# Side-chain swaps in an antibody Fv against a DUF1659 protein

The target is a DUF1659 domain-containing protein from Peptoniphilus.

Target sequence: MAYTEKAFGAKLKIDFNGGKSANGKDLVKSKTFKNLNTEAAIENIADVADKLAGLVKFEKTAVKKIVEIEIVEG

Starting Fv, with VH and VL each numbered sequentially: VH: QVQLVQSGSELKKPGASVRISCKASGYTFTYYLINWVRQAPGQGLEWMGWIITAISLITYAQAFTGRFVFSLDTSVNTAYLQINSLEAGDTAVYYCARSRIKFMSAFDYWGQGTLVTVSS VL: QSALTQPPSASGSPGQSVTISCTGTSSNIGDHDYVSWYQQHPGSAPKLIIYEVSKRPSGVPDRFSGSKSGNTASLTVSGLQAEDEADYYCSSETGGNLSVFGGGTKLTVL

Structure prediction before any mutation:
Amino acid sequence: MAYTEKAFGAKLKIDFNGGKSANGKDLVKSKTFKNLNTEAAIENIADVADKLAGLVKFEKTAVKKIVEIEIVEG
Amino acid sequence: QVQLVQSGSELKKPGASVRISCKASGYTFTYYLINWVRQAPGQGLEWMGWIITAISLITYAQAFTGRFVFSLDTSVNTAYLQINSLEAGDTAVYYCARSRIKFMSAFDYWGQGTLVTVSS
Amino acid sequence: QSALTQPPSASGSPGQSVTISCTGTSSNIGDHDYVSWYQQHPGSAPKLIIYEVSKRPSGVPDRFSGSKSGNTASLTVSGLQAEDEADYYCSSETGGNLSVFGGGTKLTVL
């Protein structure tokens, strides 16, 4: 019996340079958007992430798609 | 001519579901957001959430994180609002409205509204 | 209870000016310019009349103007006309890219 993967939930996470701590260390700030279509094209995700990042004063450092995957017998 | 045309009024009993459509024309559907807005009789406007059409990225206002479901069919430039387990308090006019990501709270075009009446 | 506070009513005579306030916080009014105003006549959908605090969409008369000072945005309707009798809503963004409406102001033309 083989196992397969089933994606059933996705989130968009955008990481930003959050400035400096009191000790001068780089901080990371993130925004997470729930309810992302698991089948959205990555080019479209990247484009939307750029537009969303333009609303924040911090520099975008990463765009992440977080996917929850169920392992099912199939 | 940007236009958002909504489905017609609905009369429902408590416990039923309803799905309201919002068909867009006159612009590139995937370049904008669709917002949903509720207005109960004699009340003000209440923002329910948005969907970014290019990637079906959805945000619900906190009060609408349960029985309310946004969806799309981009092949026909249409957004949907489904309301499950209808209650009498869901009686309202429901609007769809367009905005851009840069100006998310500037709803430049609105549908005509869909009255949903929930009564026993 | 709305996070943006508007007076419930306002009134003026034809030809006069009326100003409607919309008071929030630094996070939804004071620190950014994502403030909009909508006009709604009975039985009709709202219409965007001001965005980005003071900008008018095409087709909106220049007798509608917007401004902001501190945590209060203002809509001024000058040269008041009978058709300006409507409900007026402000809106803004909160943290996390969420929208919020004010409670609305019923403008009566006397």

The structures and binding effects described here, however plausible, are predictions and not measurements.

Candidate 1 is VH L57F+I58N, in CDR-H2. VH L57 rests against target F33 and L36, and the VH I58 backbone hydrogen-bonds to target N35. Per the model, the pair probably impairs recognition severely. No reliable pose emerges; the rigid phenyl ring may fit poorly in leucine's place.

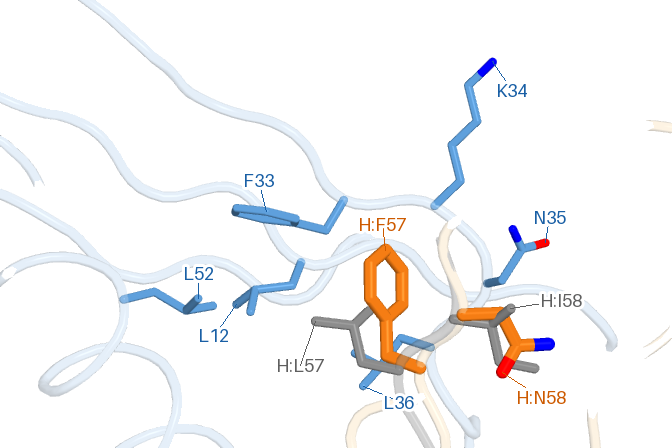
VH L57F+I58N overlaid on the earlier pose near target F33, N35 and L36, with old side chains gray, new ones orange and target residues blue. Each close-up shows one of several predicted models, with close polar atoms joined by dashes; the description keeps to bonds found in a majority of the models.

Candidate 2, VH I58P+M104K, changes the partner of target N35 and a CDR-H3 methionine that grazes target L55. This mutant should bind far less avidly than the working design. Its placement is uncertain, but proline lacks an amide hydrogen and could disrupt the backbone pairing, while lysine brings charge near a leucine.

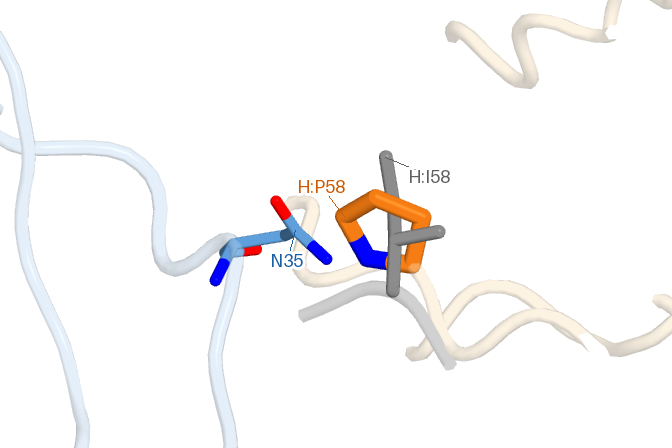
VH I58P overlaid on the earlier pose beside target N35.

Candidate 3, VH L57R+I101V, alters the leucine on target F33 and L36 and a CDR-H3 isoleucine against target helix residues K51, L52 and L55. Introduce both and what you get is a steep decline in predicted binding. The complex is unresolved, plausibly because arginine is costly to bury among nonpolar groups.

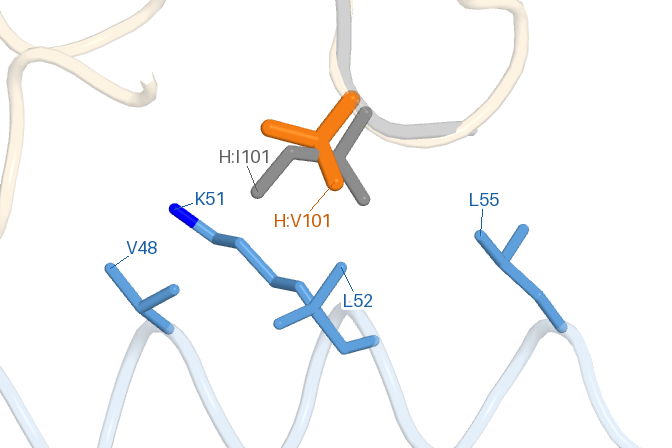
VH I101V overlaid on the earlier pose near target V48, K51, L52 and L55.

Candidate 4, VH L57G + VL G96R, changes the same leucine and a CDR-L3 glycine that skims target K31. As a result, much predicted affinity is lost. No dependable pose remains. Glycine probably leaves a hydrophobic gap, and arginine may repel the target lysine.

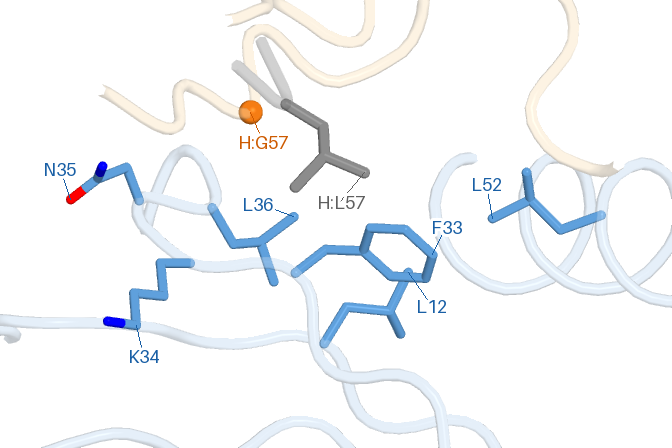
VH L57G with target L12, F33, L36 and L52.

Candidate 5 is VH K102L + VL N97Q. Both original residues brush target L55, and VL N97 also lightly meets target K31 and F33. Introducing the pair sharply decreases computed affinity. There is no trustworthy pose, and such faint original contacts do not explain the loss.

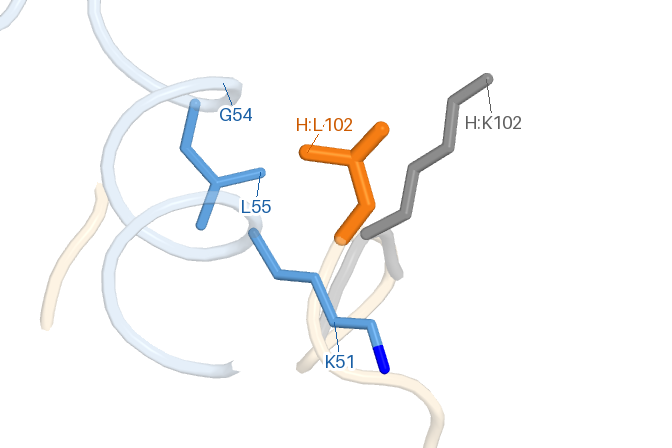
VH K102L overlaid on the earlier pose near target K51, G54 and L55.

Candidate 6 is VH I52V+I55L. VH I52 covers target V48 and L52, while VH I55 nestles among target L36, A40, N44, I45 and V48. Per the model, these swaps probably impair recognition greatly. The Fv cannot be placed with confidence, suggesting that shape matters here as well as hydrophobicity.

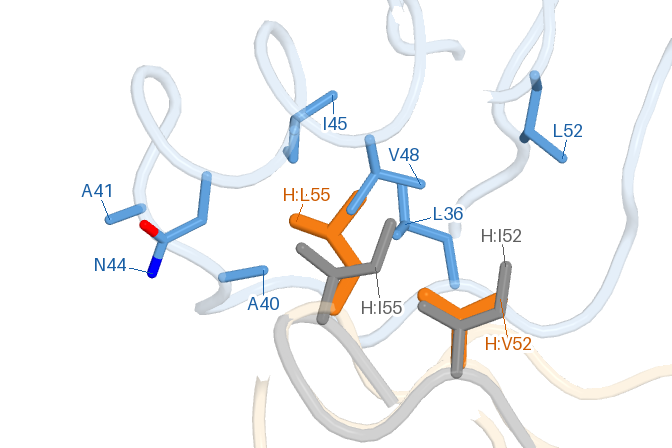
VH I52V+I55L overlaid on the earlier pose near target L36, I45, V48 and L52.

Candidate 7, VH L57K+R100T, replaces the leucine on target F33 and L36 and a CDR-H3 arginine with no lasting target contact. The mutant is expected to bind much less avidly. No clear pose forms; burying lysine is a likely cost, though the arginine might also support its own loop.

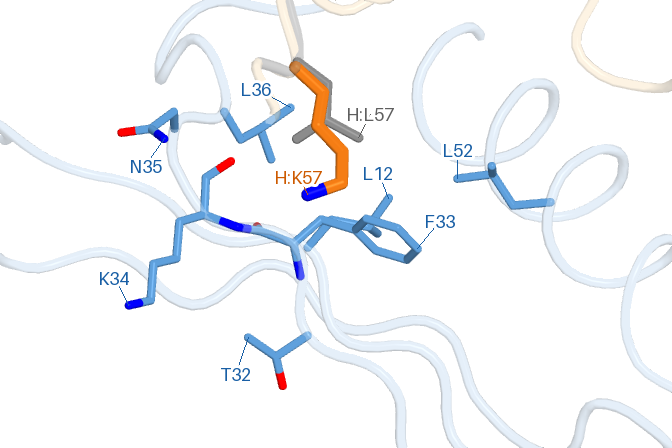
VH L57K overlaid on the earlier pose near target L12, F33 and L36.

Candidate 8 is VL H32Y+N97L. The CDR-L1 histidine has no steady target partner, and the asparagine only grazes target K31, F33 and L55. Introduce these swaps and predicted binding improves. VL Y32 now lies against target V56 and K57, and VL L97 against target K31, F33, L52, L55 and V56. VH L57 also reaches target L12, while VH I101 trades target L55 for V48. Broader nonpolar burial probably explains the gain, though neither swap is tested alone. Both enter the working design.

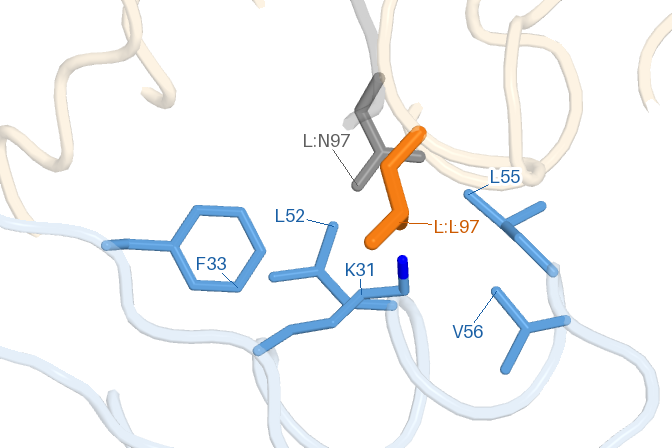
VL N97L with target K31, F33, L52, L55 and V56.

Candidate 9 is VH I58Q+M104I. In the working design, the isoleucine touches and hydrogen-bonds to target N35, and the methionine covers target L52 and L55. As a result of the swaps, modelled affinity is lost. VH Q58 still bonds to target N35, but its backbone pairing shifts to target K34, and VH I104 keeps only target L55. The altered pairing or the shorter reach could be responsible.

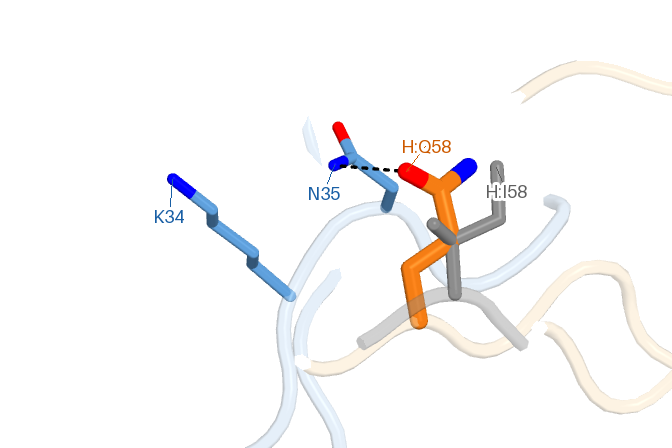
VH I58Q with target K34 and N35.

Candidate 10, VH S56N+L57S, changes a serine against target N37 and the leucine on target L12, F33 and L36. Introducing them greatly decreases predicted affinity. No convincing pose is found; a small, polar serine probably cannot replace leucine on that nonpolar patch.

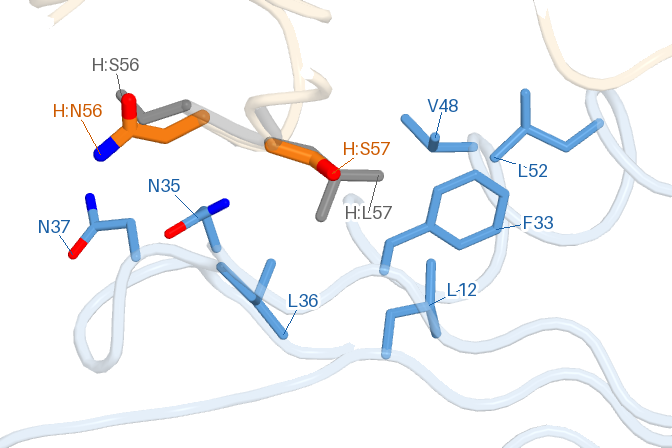
VH S56N+L57S overlaid on the earlier pose near target L12, F33, L36 and N37.

Candidate 11, VH I52L + VL G95A, alters the isoleucine on target V48 and L52 and a CDR-L3 glycine just reaching target V56. Per the model, recognition is probably much impaired. The new contacts are uncertain. Leucine's branching may suit the helix poorly, or alanine may constrain the loop.

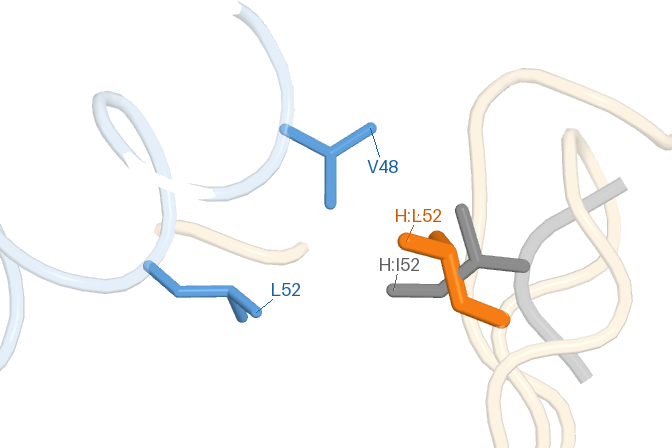
VH I52L with target V48 and L52.

Candidate 12 is VH I55V + VL Y34F. The isoleucine sits between target L36 and the helix, while the CDR-L1 tyrosine touches target L55 and hydrogen-bonds to its backbone. The mutant should bind less avidly than the working design. Valine keeps the same partners, but phenylalanine loses the hydrogen bond, and VH I58 loses its bonds to target N35. These polar losses are a plausible cause.

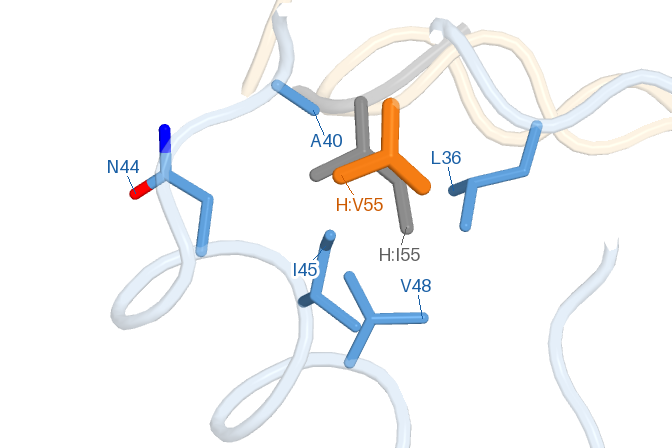
VH I55V with target L36, A40, N44, I45 and V48.

Candidate 13, VH S56G + VL G95D, replaces the serine against target N37 and the glycine near target V56. Introduce the pair and the prediction is an improvement in binding. VH G56 forms a backbone hydrogen bond with target N37, although VH I58 gives up a bond to target N35. VL D95 only skims target L55 and V56. Glycine's flexibility may ease backbone pairing, and aspartate may complement nearby target lysines. Both join the working design.

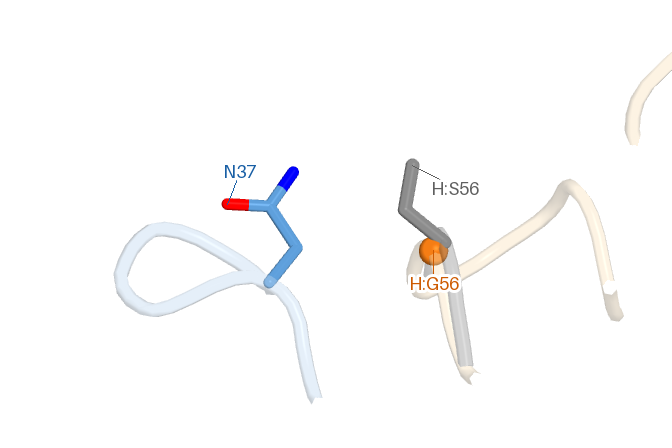
VH S56G with target N37.

Candidate 14, VH L57M+I101V, changes the leucine on target L12, F33 and L36 and the isoleucine on target V48, K51 and L52. As a result, a great deal of computed affinity is lost. Methionine retains leucine's partners, but valine falls short of target V48. Also gone are the VH G56 bond to target N37, the VL D31 salt bridge to target K57 and the VL L97 contact with target K31. Small packing changes seem to unsettle both chains.

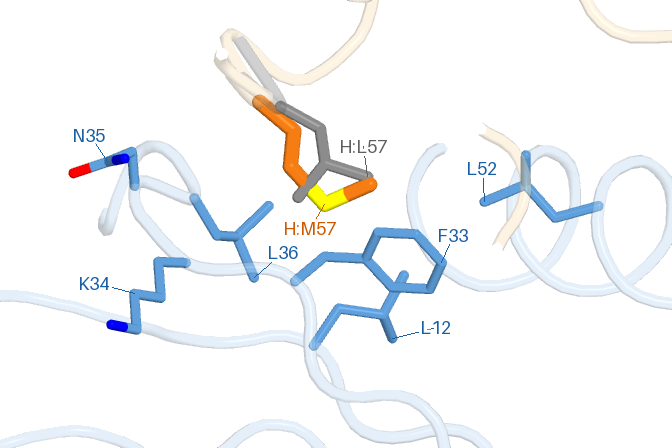
VH L57M with target L12, F33 and L36.

Candidate 15 is VH A54D+K102R. The alanine lightly meets target N44 and V48, and the lysine brushes target L55. Introducing these swaps decreases predicted affinity. Aspartate settles against target N44, while arginine stays peripheral. The backbone bond of VH G56 slips from target N37 to N35, and that of VH I58 from target N35 to K34, probably a poorer alignment.

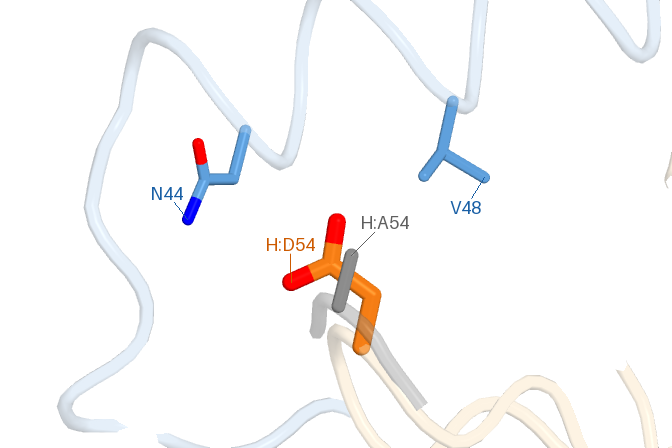
VH A54D with target N44 and V48.

Candidate 16, VH G56S + VL L97N, restores two starting residues. The glycine bonds to target N37, and the leucine contacts target K31, L52, L55 and V56. Per the model, the reversal probably impairs recognition severely. No reliable pose survives, consistent with a need for the glycine, the leucine or both.

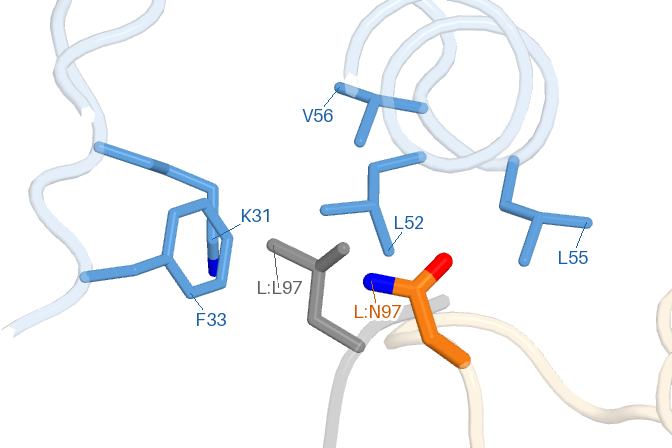
VL L97N with target K31, F33, L52, L55 and V56.

Candidate 17, VH G56N+I58S, changes the residues paired with the backbone of target N37 and N35. The mutant is predicted to bind far less avidly. VH N56 touches target N37 without the hydrogen bond, and VH S58 bonds to target N35 but pairs its backbone with target K34. Misalignment of CDR-H2 is again a likely reason.

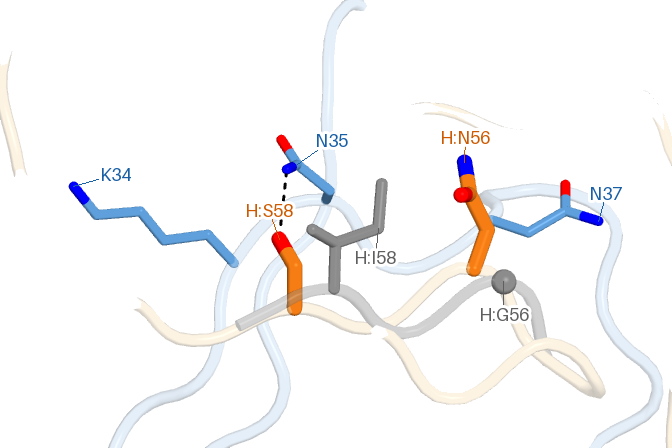
VH G56N+I58S with target K34, N35 and N37.

The best design overall is candidate 13, carrying VH S56G and VL H32Y+G95D+N97L. Its interface is modelled with confidence, and it is predicted to bind far better than the starting Fv.

Final sequence: VH: QVQLVQSGSELKKPGASVRISCKASGYTFTYYLINWVRQAPGQGLEWMGWIITAIGLITYAQAFTGRFVFSLDTSVNTAYLQINSLEAGDTAVYYCARSRIKFMSAFDYWGQGTLVTVSS VL: QSALTQPPSASGSPGQSVTISCTGTSSNIGDYDYVSWYQQHPGSAPKLIIYEVSKRPSGVPDRFSGSKSGNTASLTVSGLQAEDEADYYCSSETDGLLSVFGGGTKLTVL

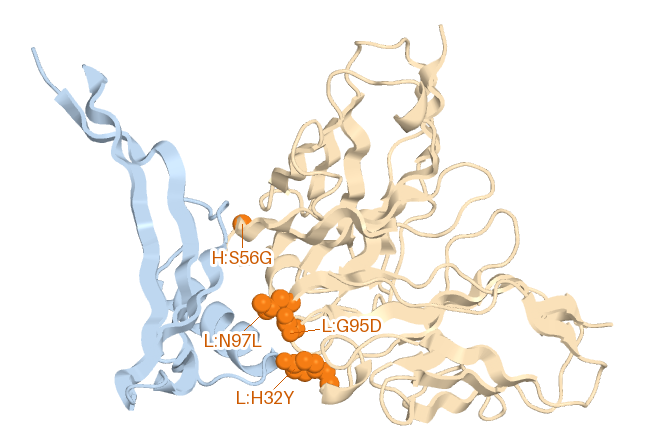
The final complex, with the target pale blue, the binder pale orange and side chains that differ from the start as orange spheres.

The predictions favor closely fitted nonpolar side chains on the target's helix and adjoining strands: isoleucine at VH 52, 55 and 101, methionine at VH 104, and leucine at VH 57 and VL 97, with VH W50 against target F33. They also favor VH G56 and I58, whose backbones pair with target N37 and N35. In CDR-L1, tyrosines at VL 32 and 34 bond to the backbone of target K57 and L55, respectively, and VL D31 meets the charge of target K57.

The predictions disfavor designs with charged, tiny or aromatic residues at VH 57, with even conservative reshaping of the aliphatic contacts, without the VL Y34 hydroxyl, or with CDR-H2 pairing shifted toward target K34. Because every candidate combines two swaps, these preferences for single positions remain inferences.